Designing a minibinder against a thioredoxin-like protein from Bacteroidota

The site on this target, a thioredoxin-like protein from Bacteroidota, poses a problem of mixed chemistry. Loops rich in arginine and lysine adjoin a helical stretch that carries both glutamate and lysine, and a few aromatic side chains offer nonpolar surface. A binder has to accommodate both signs of charge while competing with water for the polar groups.

The target sequence, which may be one domain of the protein: MKFIFLLFISFLTPPAIWSGNFNETAKIAKSSNKLILINFSGSDWCGPCIRLKNEIFVTEVFEKFASENLLLVRADFPRQKKNKLPEAQVKLNETLAERYNNDGKFPFTLLVNSEGKILKTWDGLPKENAAQFVKQLEALSQKK

The starting binder, a helical chain of 63 residues: QEEEMSEEEYDEMYELMDEFAKEKGIKPGPAARMYIRKNPKEFEEWLKKNGKDSKKFLDYLLQ

Computed backbone of the complex, before any changes:
């Protein structure tokens, strides 16, 4: 009865993919006419960053919208040795922060176009829930 | 091995970076690291003033 319908739903949505490389993502955005969501995070020290990931970015409503409509870039800045990133990735993250987050705000999230022009910023943990956050992204994506 | 920092050295490095940032009026964490990469001599001199050997930390931060 109900259990048969649950089996048919289990394969629908893959997780959203977060790139560590903005320049390559911008090339894809240009050819696919998609916007880019950038997130600056401190995954092992920043409580609000962890909350943002858990309350928005891993939700089904966000992952479904993002996988279909956005490209995603994350610049992470861990502080624990066990979470150390490769030095090439550290340099990519610092270069992106120099461009978009020179003040070192965490979390800091931006929506940009394929040219890198800022369309909207979220400084800190958004006050919106995941569904409301996606509605903001949807409205901004429909302007072109 | 001689370039690899222990967990204790990693923790000490970030604590010292946070102390340095506080003196400079800079937010701790990634903002401090970005400032130090642009101003490595300031951090080196600060470490020396505070009785710390700077070479291992600067080698890590500048690579």
């Amino acid at each position: 009865m109900k259990f048969i319908f649950l089996l048919f739903i289990s394969f629908l949505t893959p997780p959203a993919i977060w790139s560590g490389n903005f320049n390559e993502t911008a090339k894809i955005a240009k050819s696919s006419n998609k916007l880019i969501l950038i997130n600056f995070s401190g995954s092992d020290w920043c409580g609000p960053c962890i909350r943002l990931k858990n309350e928005i970015f891993v939700t089904e409503v966000f992952e479904k919208f993002a996988s279909e409509n956005l490209l995603l870039v994350r610049a992470d800045f861990p502080r624990q040795k066990k979470n150390k990133l490769p030095e090439a990735q550290v340099k990519l993250n610092e270069t992106l922060a120099e461009r978009y987050n020179n003040d070192g705000k965490f979390p800091f999230t931006l929506l940009v176009n394929s040219e890198g022009k800022i369309l909207k910023t979220w400084d800190g943990l958004p006050k919106e829930n995941a569904a409301q956050f996606v509605k903001q992204l949807e409205a901004l994506s429909q302007k072109k | 091995q001689e370039e690899e920092m222990s967990e204790e050295e990693y923790d000490e490095m970030y604590e010292l970076m946070d102390e340095f940032a506080k003196e400079k009026g800079i937010k701790p964490g990634p903002a401090a690291r970005m400032y130090i990469r642009k101003n490595p001599k300031e951090f080196e001199e600060w470490l020396k003033k505070n009785g710390k050997d700077s070479k291992k930390f600067l080698d890590y931060l500048l690579q």

All structures and outcomes here are computed, not measured, with each effect coming from a comparison of predicted interfaces. Each design is made from the incumbent, the best binder up to that point, and is judged against it.

1. The calculations indicate that Y10->W, in binder helix 1, favors complex formation with the target. The tyrosine lies against target K81 and K84. Tryptophan keeps those contacts, adds target Q80 and donates a hydrogen bond to the backbone of target R79, while binder Q63 loses its backbone hydrogen bond to target K91. The indole probably suits this loop because it offers a broad face to the long side chains and an NH to the main chain. This design becomes the incumbent.

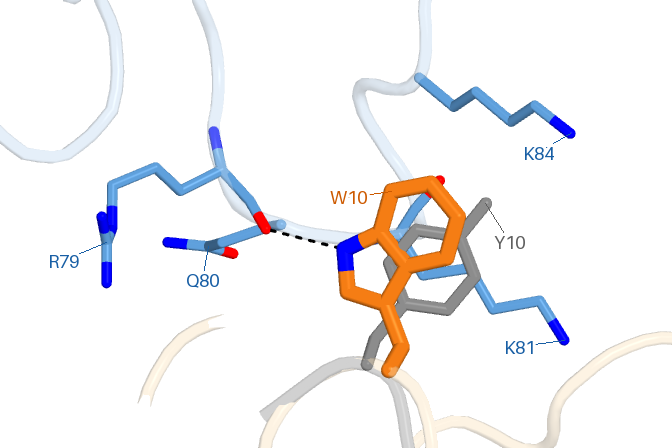
Binder mutation Y10->W, with the old side chain in gray, the new one in orange and target R79, Q80, K81 and K84 in blue. Each close-up shows one of several predicted models, with close polar atoms joined by dashes; the discussion ignores those that don't recur across predictions.

2. With D18->S, in helix 1, predicted binding deteriorates sharply relative to the incumbent. Binder D18 forms a salt bridge with target R79, and with serine there the model cannot place the binder reliably. A short, neutral hydroxyl is presumably a poor substitute for a carboxylate facing a guanidinium group. D18 stays.

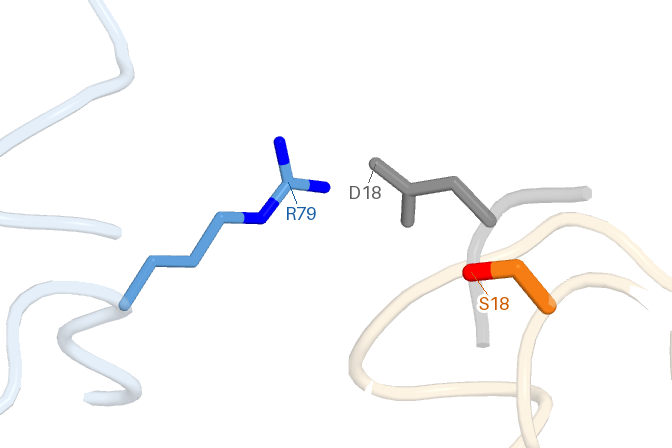
Binder mutation D18->S, shown with target R79.

3. The binder bearing R33->K, in helix 2, is predicted to engage the target more tightly than the incumbent does. The arginine forms salt bridges with target E87 and E94, whereas lysine pairs with E94 alone. Its compact charged tip may fit that glutamate better, although the contacts do not themselves explain the gain. K33 joins W10 in the new incumbent.

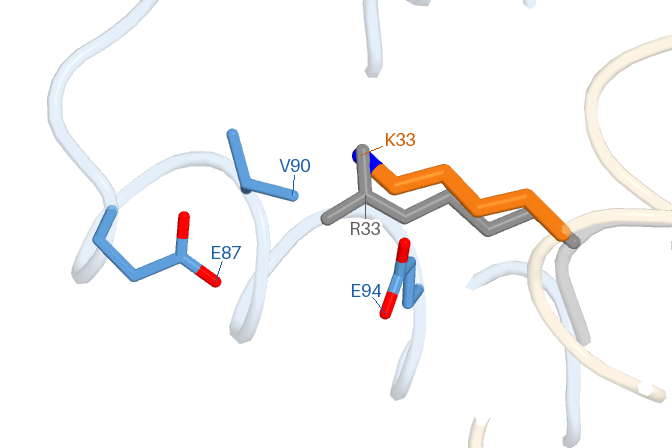
Binder mutation R33->K, shown with target E87, V90 and E94.

4. In the D18->T variant, modelled recognition of the target is far poorer than in the incumbent. The salt bridge to target R79 is given up, and no dependable binding arrangement emerges. Threonine, like serine, can form hydrogen bonds but has no charge, which points to the missing carboxylate as the shared cause. The mutation is dropped.

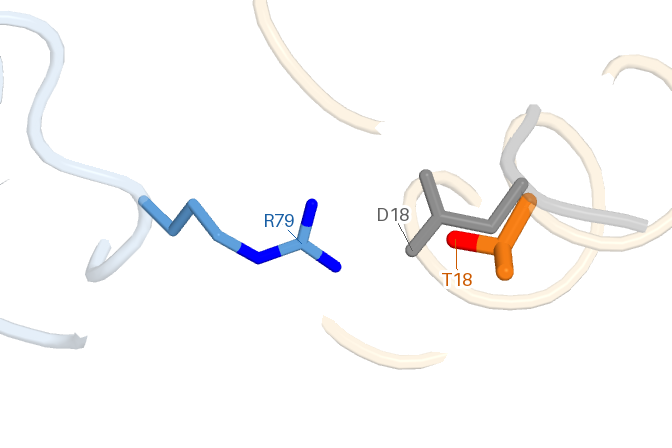
Binder mutation D18->T near target R79, with the variant superimposed on the earlier design's pose.

5. For E4->D + Y14->W, computed binding to the target is higher. In the binder's N-terminal loop, E4 has a salt bridge with target K81, while the shorter aspartate makes no lasting contact. In helix 1, tryptophan rests against target R79 as the tyrosine does. Elsewhere, binder R37 stops packing against target E94. A larger ring could be a better partner for the arginine, but neither mutation is tested alone, so neither can take the credit. Both are carried forward.

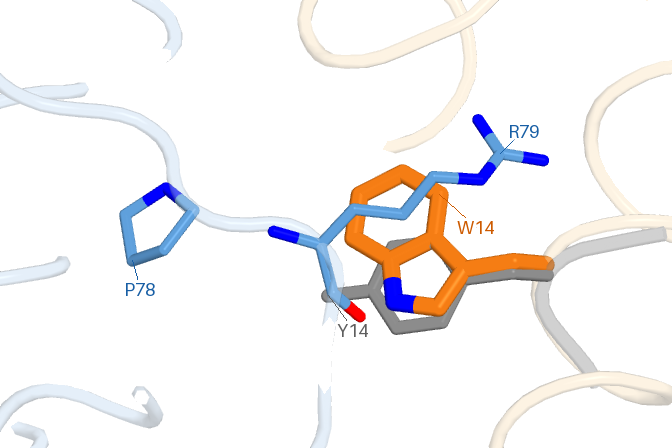
Binder mutation Y14->W, shown with target P78 and R79.

6. The calculations indicate that K33->Y strongly disfavors complex formation. Binder K33 pairs with target E94, and the tyrosine variant has no convincing docked position. The likely difficulty is the loss of positive charge opposite the glutamate, perhaps compounded by a rigid ring in place of a flexible chain. The incumbent keeps K33.

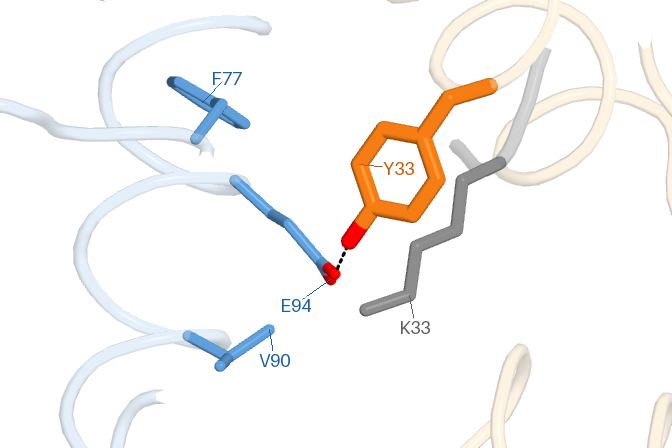
Binder mutation K33->Y, shown with target F77, V90 and E94.

7. With M34->K, in helix 2, predicted binding falls far below that of the incumbent. Methionine sits against target E94 and A97, while lysine instead hydrogen bonds to target N102. The effects spread: binder P30 loses contact with target W45, and binder K38 loses both its packing and its salt bridge with target E98. The surface around that alanine seems to need a nonpolar partner, and a charge here may shift the whole helix. M34 is retained.

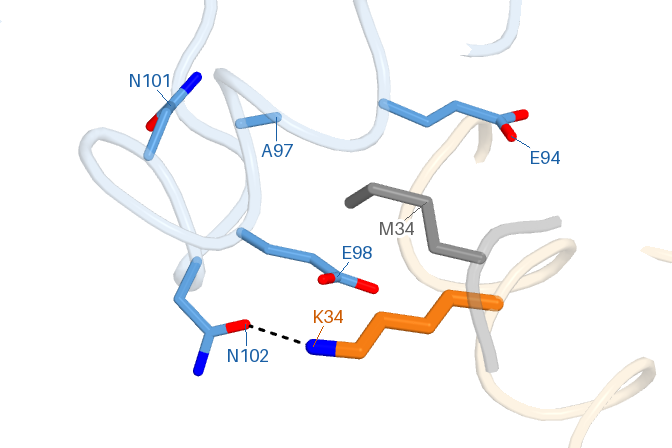
Binder mutation M34->K, shown with target E94, A97, E98, N101 and N102.

8. The binder bearing W10->Y is expected to engage the target less tightly than the incumbent does. The restored tyrosine still touches target Q80, K81 and K84, but it lacks the hydrogen bond to the backbone of target R79. Since the packing partners are unchanged, this reversal suggests that the indole's hydrogen bond is part of tryptophan's advantage. W10 stays.

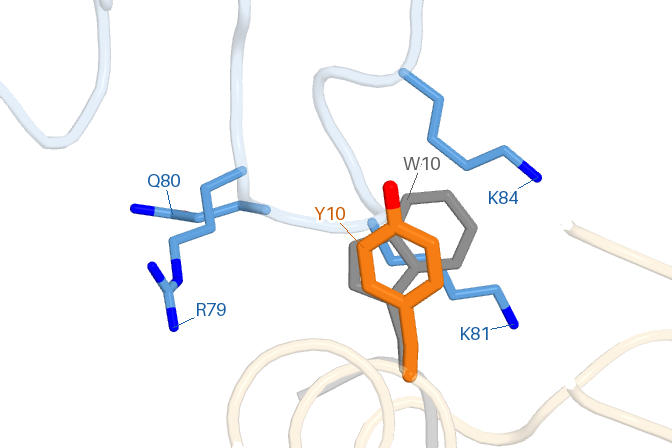
Binder mutation W10->Y, shown with target R79, Q80, K81 and K84.

9. In the W10->Y + K33->Y variant, predicted recognition of the target is much poorer than in the incumbent. The pair removes the indole that bonds to the backbone of target R79 and the amine that pairs with target E94, and the binder's placement becomes uncertain. Each mutation is unfavorable alone, K33->Y more so, and there is no sign that one compensates for the other. Neither is kept.

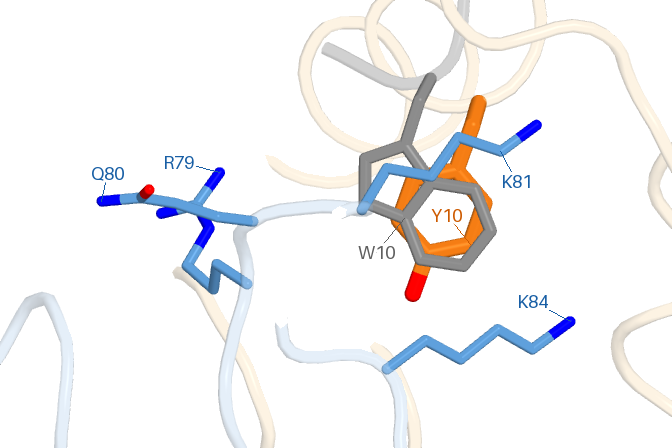
The W10->Y mutation of this binder pair, shown with target R79, Q80, K81 and K84.

10. For M5->E, in the N-terminal loop, modelled binding is lower. Binder M5 makes a backbone hydrogen bond to target K81, whereas glutamate holds no stable contact, despite the appeal of an acid near a lysine. Binder M34 gains packing against target E98, which evidently does not make up the difference. The side chain may influence how the loop lies, and so whether the backbone bond can form. M5 remains.

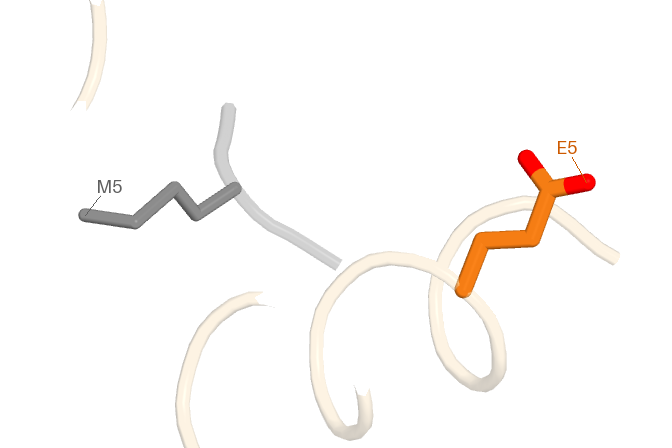
Binder mutation M5->E, with the old binder superimposed on the new pose and no target residue near enough to draw.

11. The calculations indicate that K33->M heavily disfavors complex formation. The salt bridge to target E94 is lost, and the model settles on no trustworthy complex. Methionine resembles lysine in length and flexibility but is neutral. Taken with the arginine and tyrosine designs, this argues that position 33 needs a positive charge more than a particular shape. The incumbent stands.

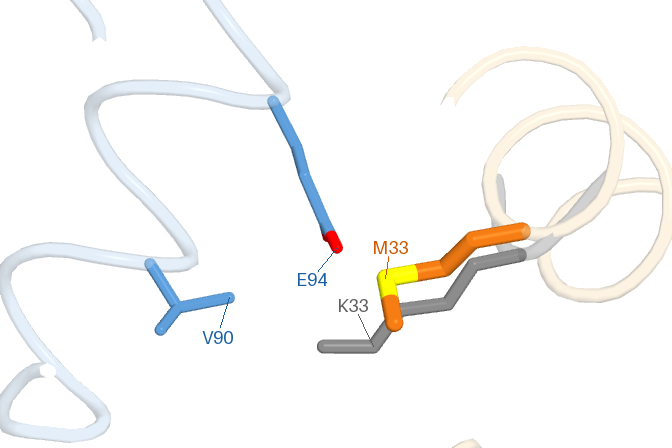
Binder mutation K33->M, shown with target V90 and E94.

12. With S6->Y, in the N-terminal loop, predicted binding is essentially unchanged from the incumbent. Serine only grazes target K81, and the much larger tyrosine does no more. An aromatic ring can pack along a lysine, but this position apparently does not hold it where it could do so. The mutation is not adopted.

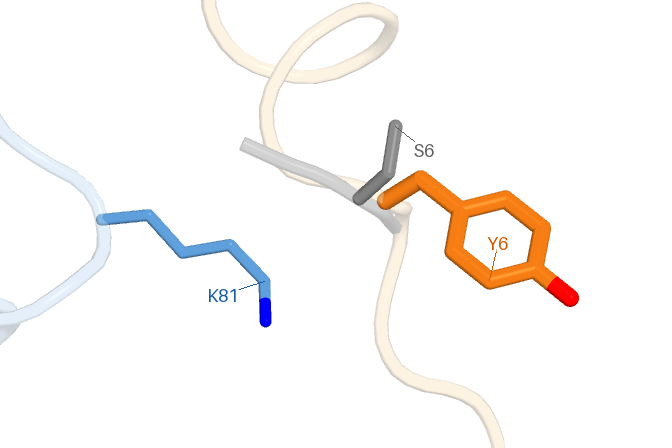
Binder mutation S6->Y, shown with target K81.

13. The binder bearing E15->F, in helix 1, is predicted to engage the target about as tightly as the incumbent does. Both side chains make only glancing contact with target R79. That an acid and an aromatic ring serve about equally suggests that position 15 lies at the margin of the interface. E15 stays.

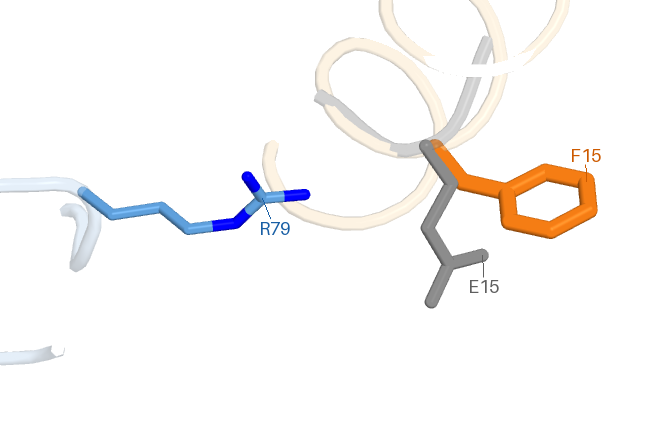
Binder mutation E15->F, shown with target R79.

14. In the R37->M variant, computed recognition of the target is poorer than in the incumbent. From helix 2, binder R37 forms salt bridges with target E87 and E94 but also lies near the like charge of target K91. Methionine removes attraction and repulsion together and merely brushes E94, so it plausibly has little to offer this charged patch. The mutation is set aside.

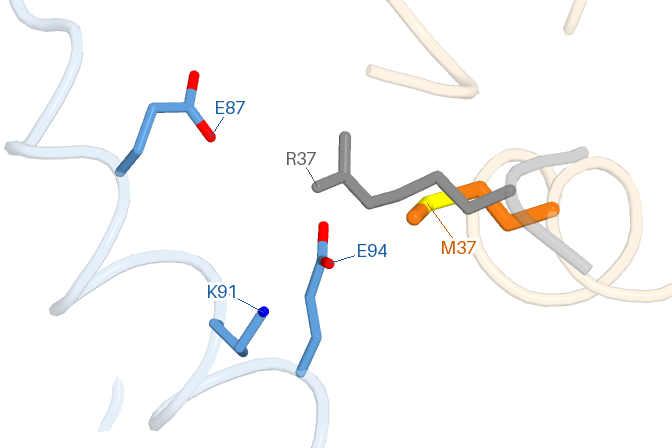
Binder mutation R37->M, shown with target E87, K91 and E94.

15. For D18->S, now made in a binder that also has D4, W14 and K33, predicted binding is much lower. As in design 2, the salt bridge to target R79 disappears and the binder finds no well-defined position. The gains made since then apparently cannot replace this charge pair. D18 is kept.

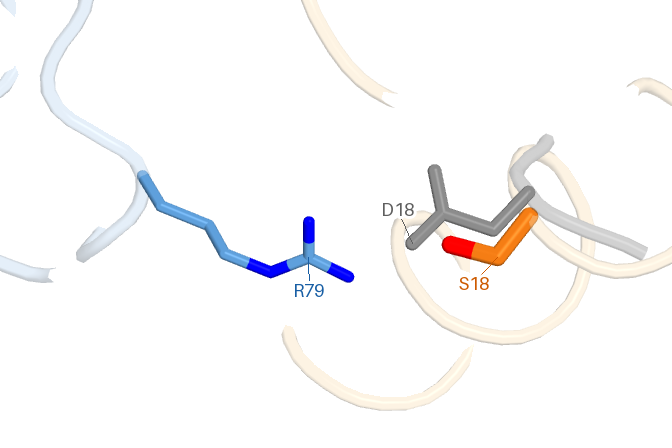
Binder mutation D18->S near target R79, with the variant overlaid on the earlier design's pose.

16. The calculations indicate that P30->A, in helix 2, strongly disfavors complex formation. Proline nestles against target W45, F77 and F106, while alanine reaches the phenylalanines but not the tryptophan. The proline ring probably fills this aromatic cluster more completely, and its constrained backbone may also help position the helix. P30 remains.

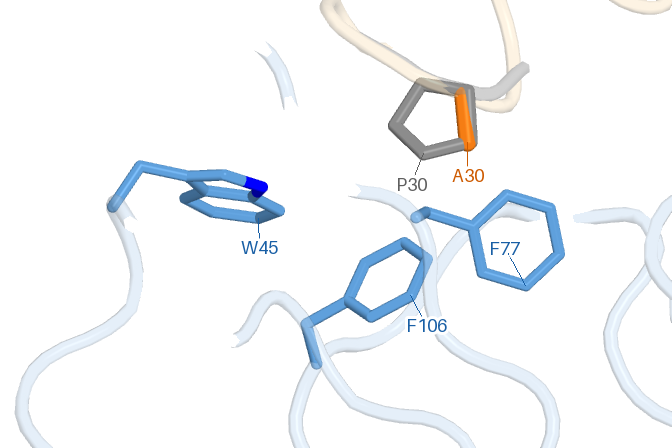
Binder mutation P30->A, shown with target W45, F77 and F106.

17. With R37->E, predicted binding improves relative to the incumbent. The charge reversal gives up the salt bridges to target E87 and E94, ends the repulsion with target K91 and puts a like charge near E94. Binder M34 also gains packing against target E98. These contacts do not readily explain the result, and relief from K91 cannot be the whole reason, since methionine offers that too and fares worse. Glutamate might benefit from a longer-range attraction to that lysine, but this is conjecture. The design becomes the incumbent.

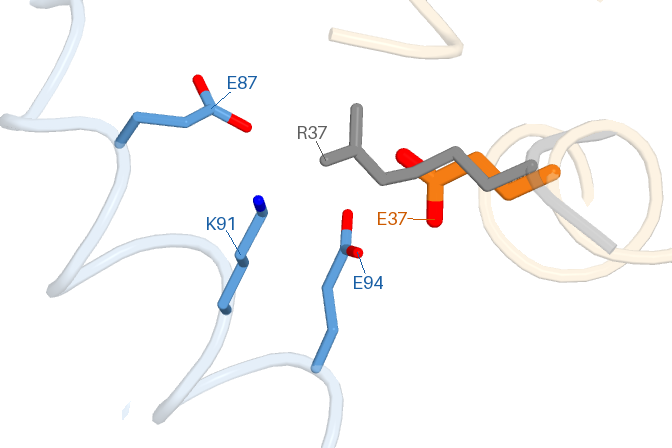
Binder mutation R37->E, shown with target E87, K91 and E94.

Design 17 is the best overall. It carries E4->D + Y10->W + Y14->W + R33->K + R37->E, its predicted binding is far better than that of the starting binder, and its interface is modelled with confidence.

Its sequence: QEEDMSEEEWDEMWELMDEFAKEKGIKPGPAAKMYIEKNPKEFEEWLKKNGKDSKKFLDYLLQ

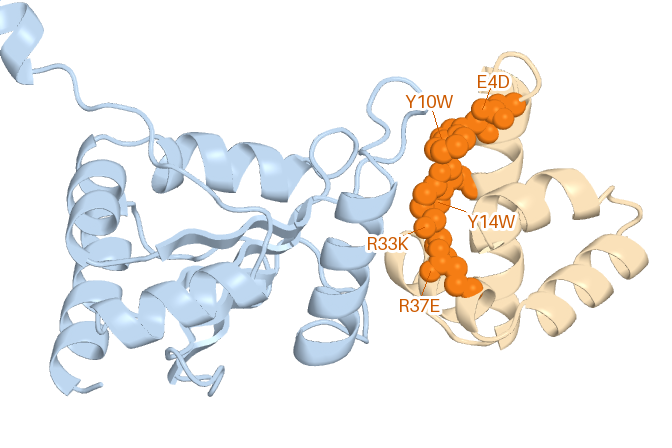
The whole final complex, with the target in pale blue, the binder in pale orange and the side chains that differ from the start as orange spheres.

Against the target's basic loop, the predictions favor an acid supported by large aromatic rings. Binder D18 pairs with target R79, and small neutral alcohols do not replace it. Tryptophan is preferred to tyrosine at binder position 10, where it covers target Q80, K81 and K84 and bonds to the R79 backbone. Binder W14 also packs against R79 and bonds to its backbone in the final model, though its benefit is seen only together with D4. Methionine is favored over glutamate at binder position 5, while the changes tried at positions 6 and 15 make little difference.

Along binder helix 2, the predictions favor proline at 30 against target W45, F77 and F106, a positive charge at 33 opposite target E94, with lysine ahead of arginine, and a nonpolar methionine at 34 over target A97. Binder K38 pairs with target E98 but is not itself varied. At binder position 37, glutamate comes out ahead of arginine and methionine for reasons that remain unclear. The changes to avoid most, as modelled, are neutralizing binder position 18 or 33, trimming P30 to alanine and putting lysine in place of M34.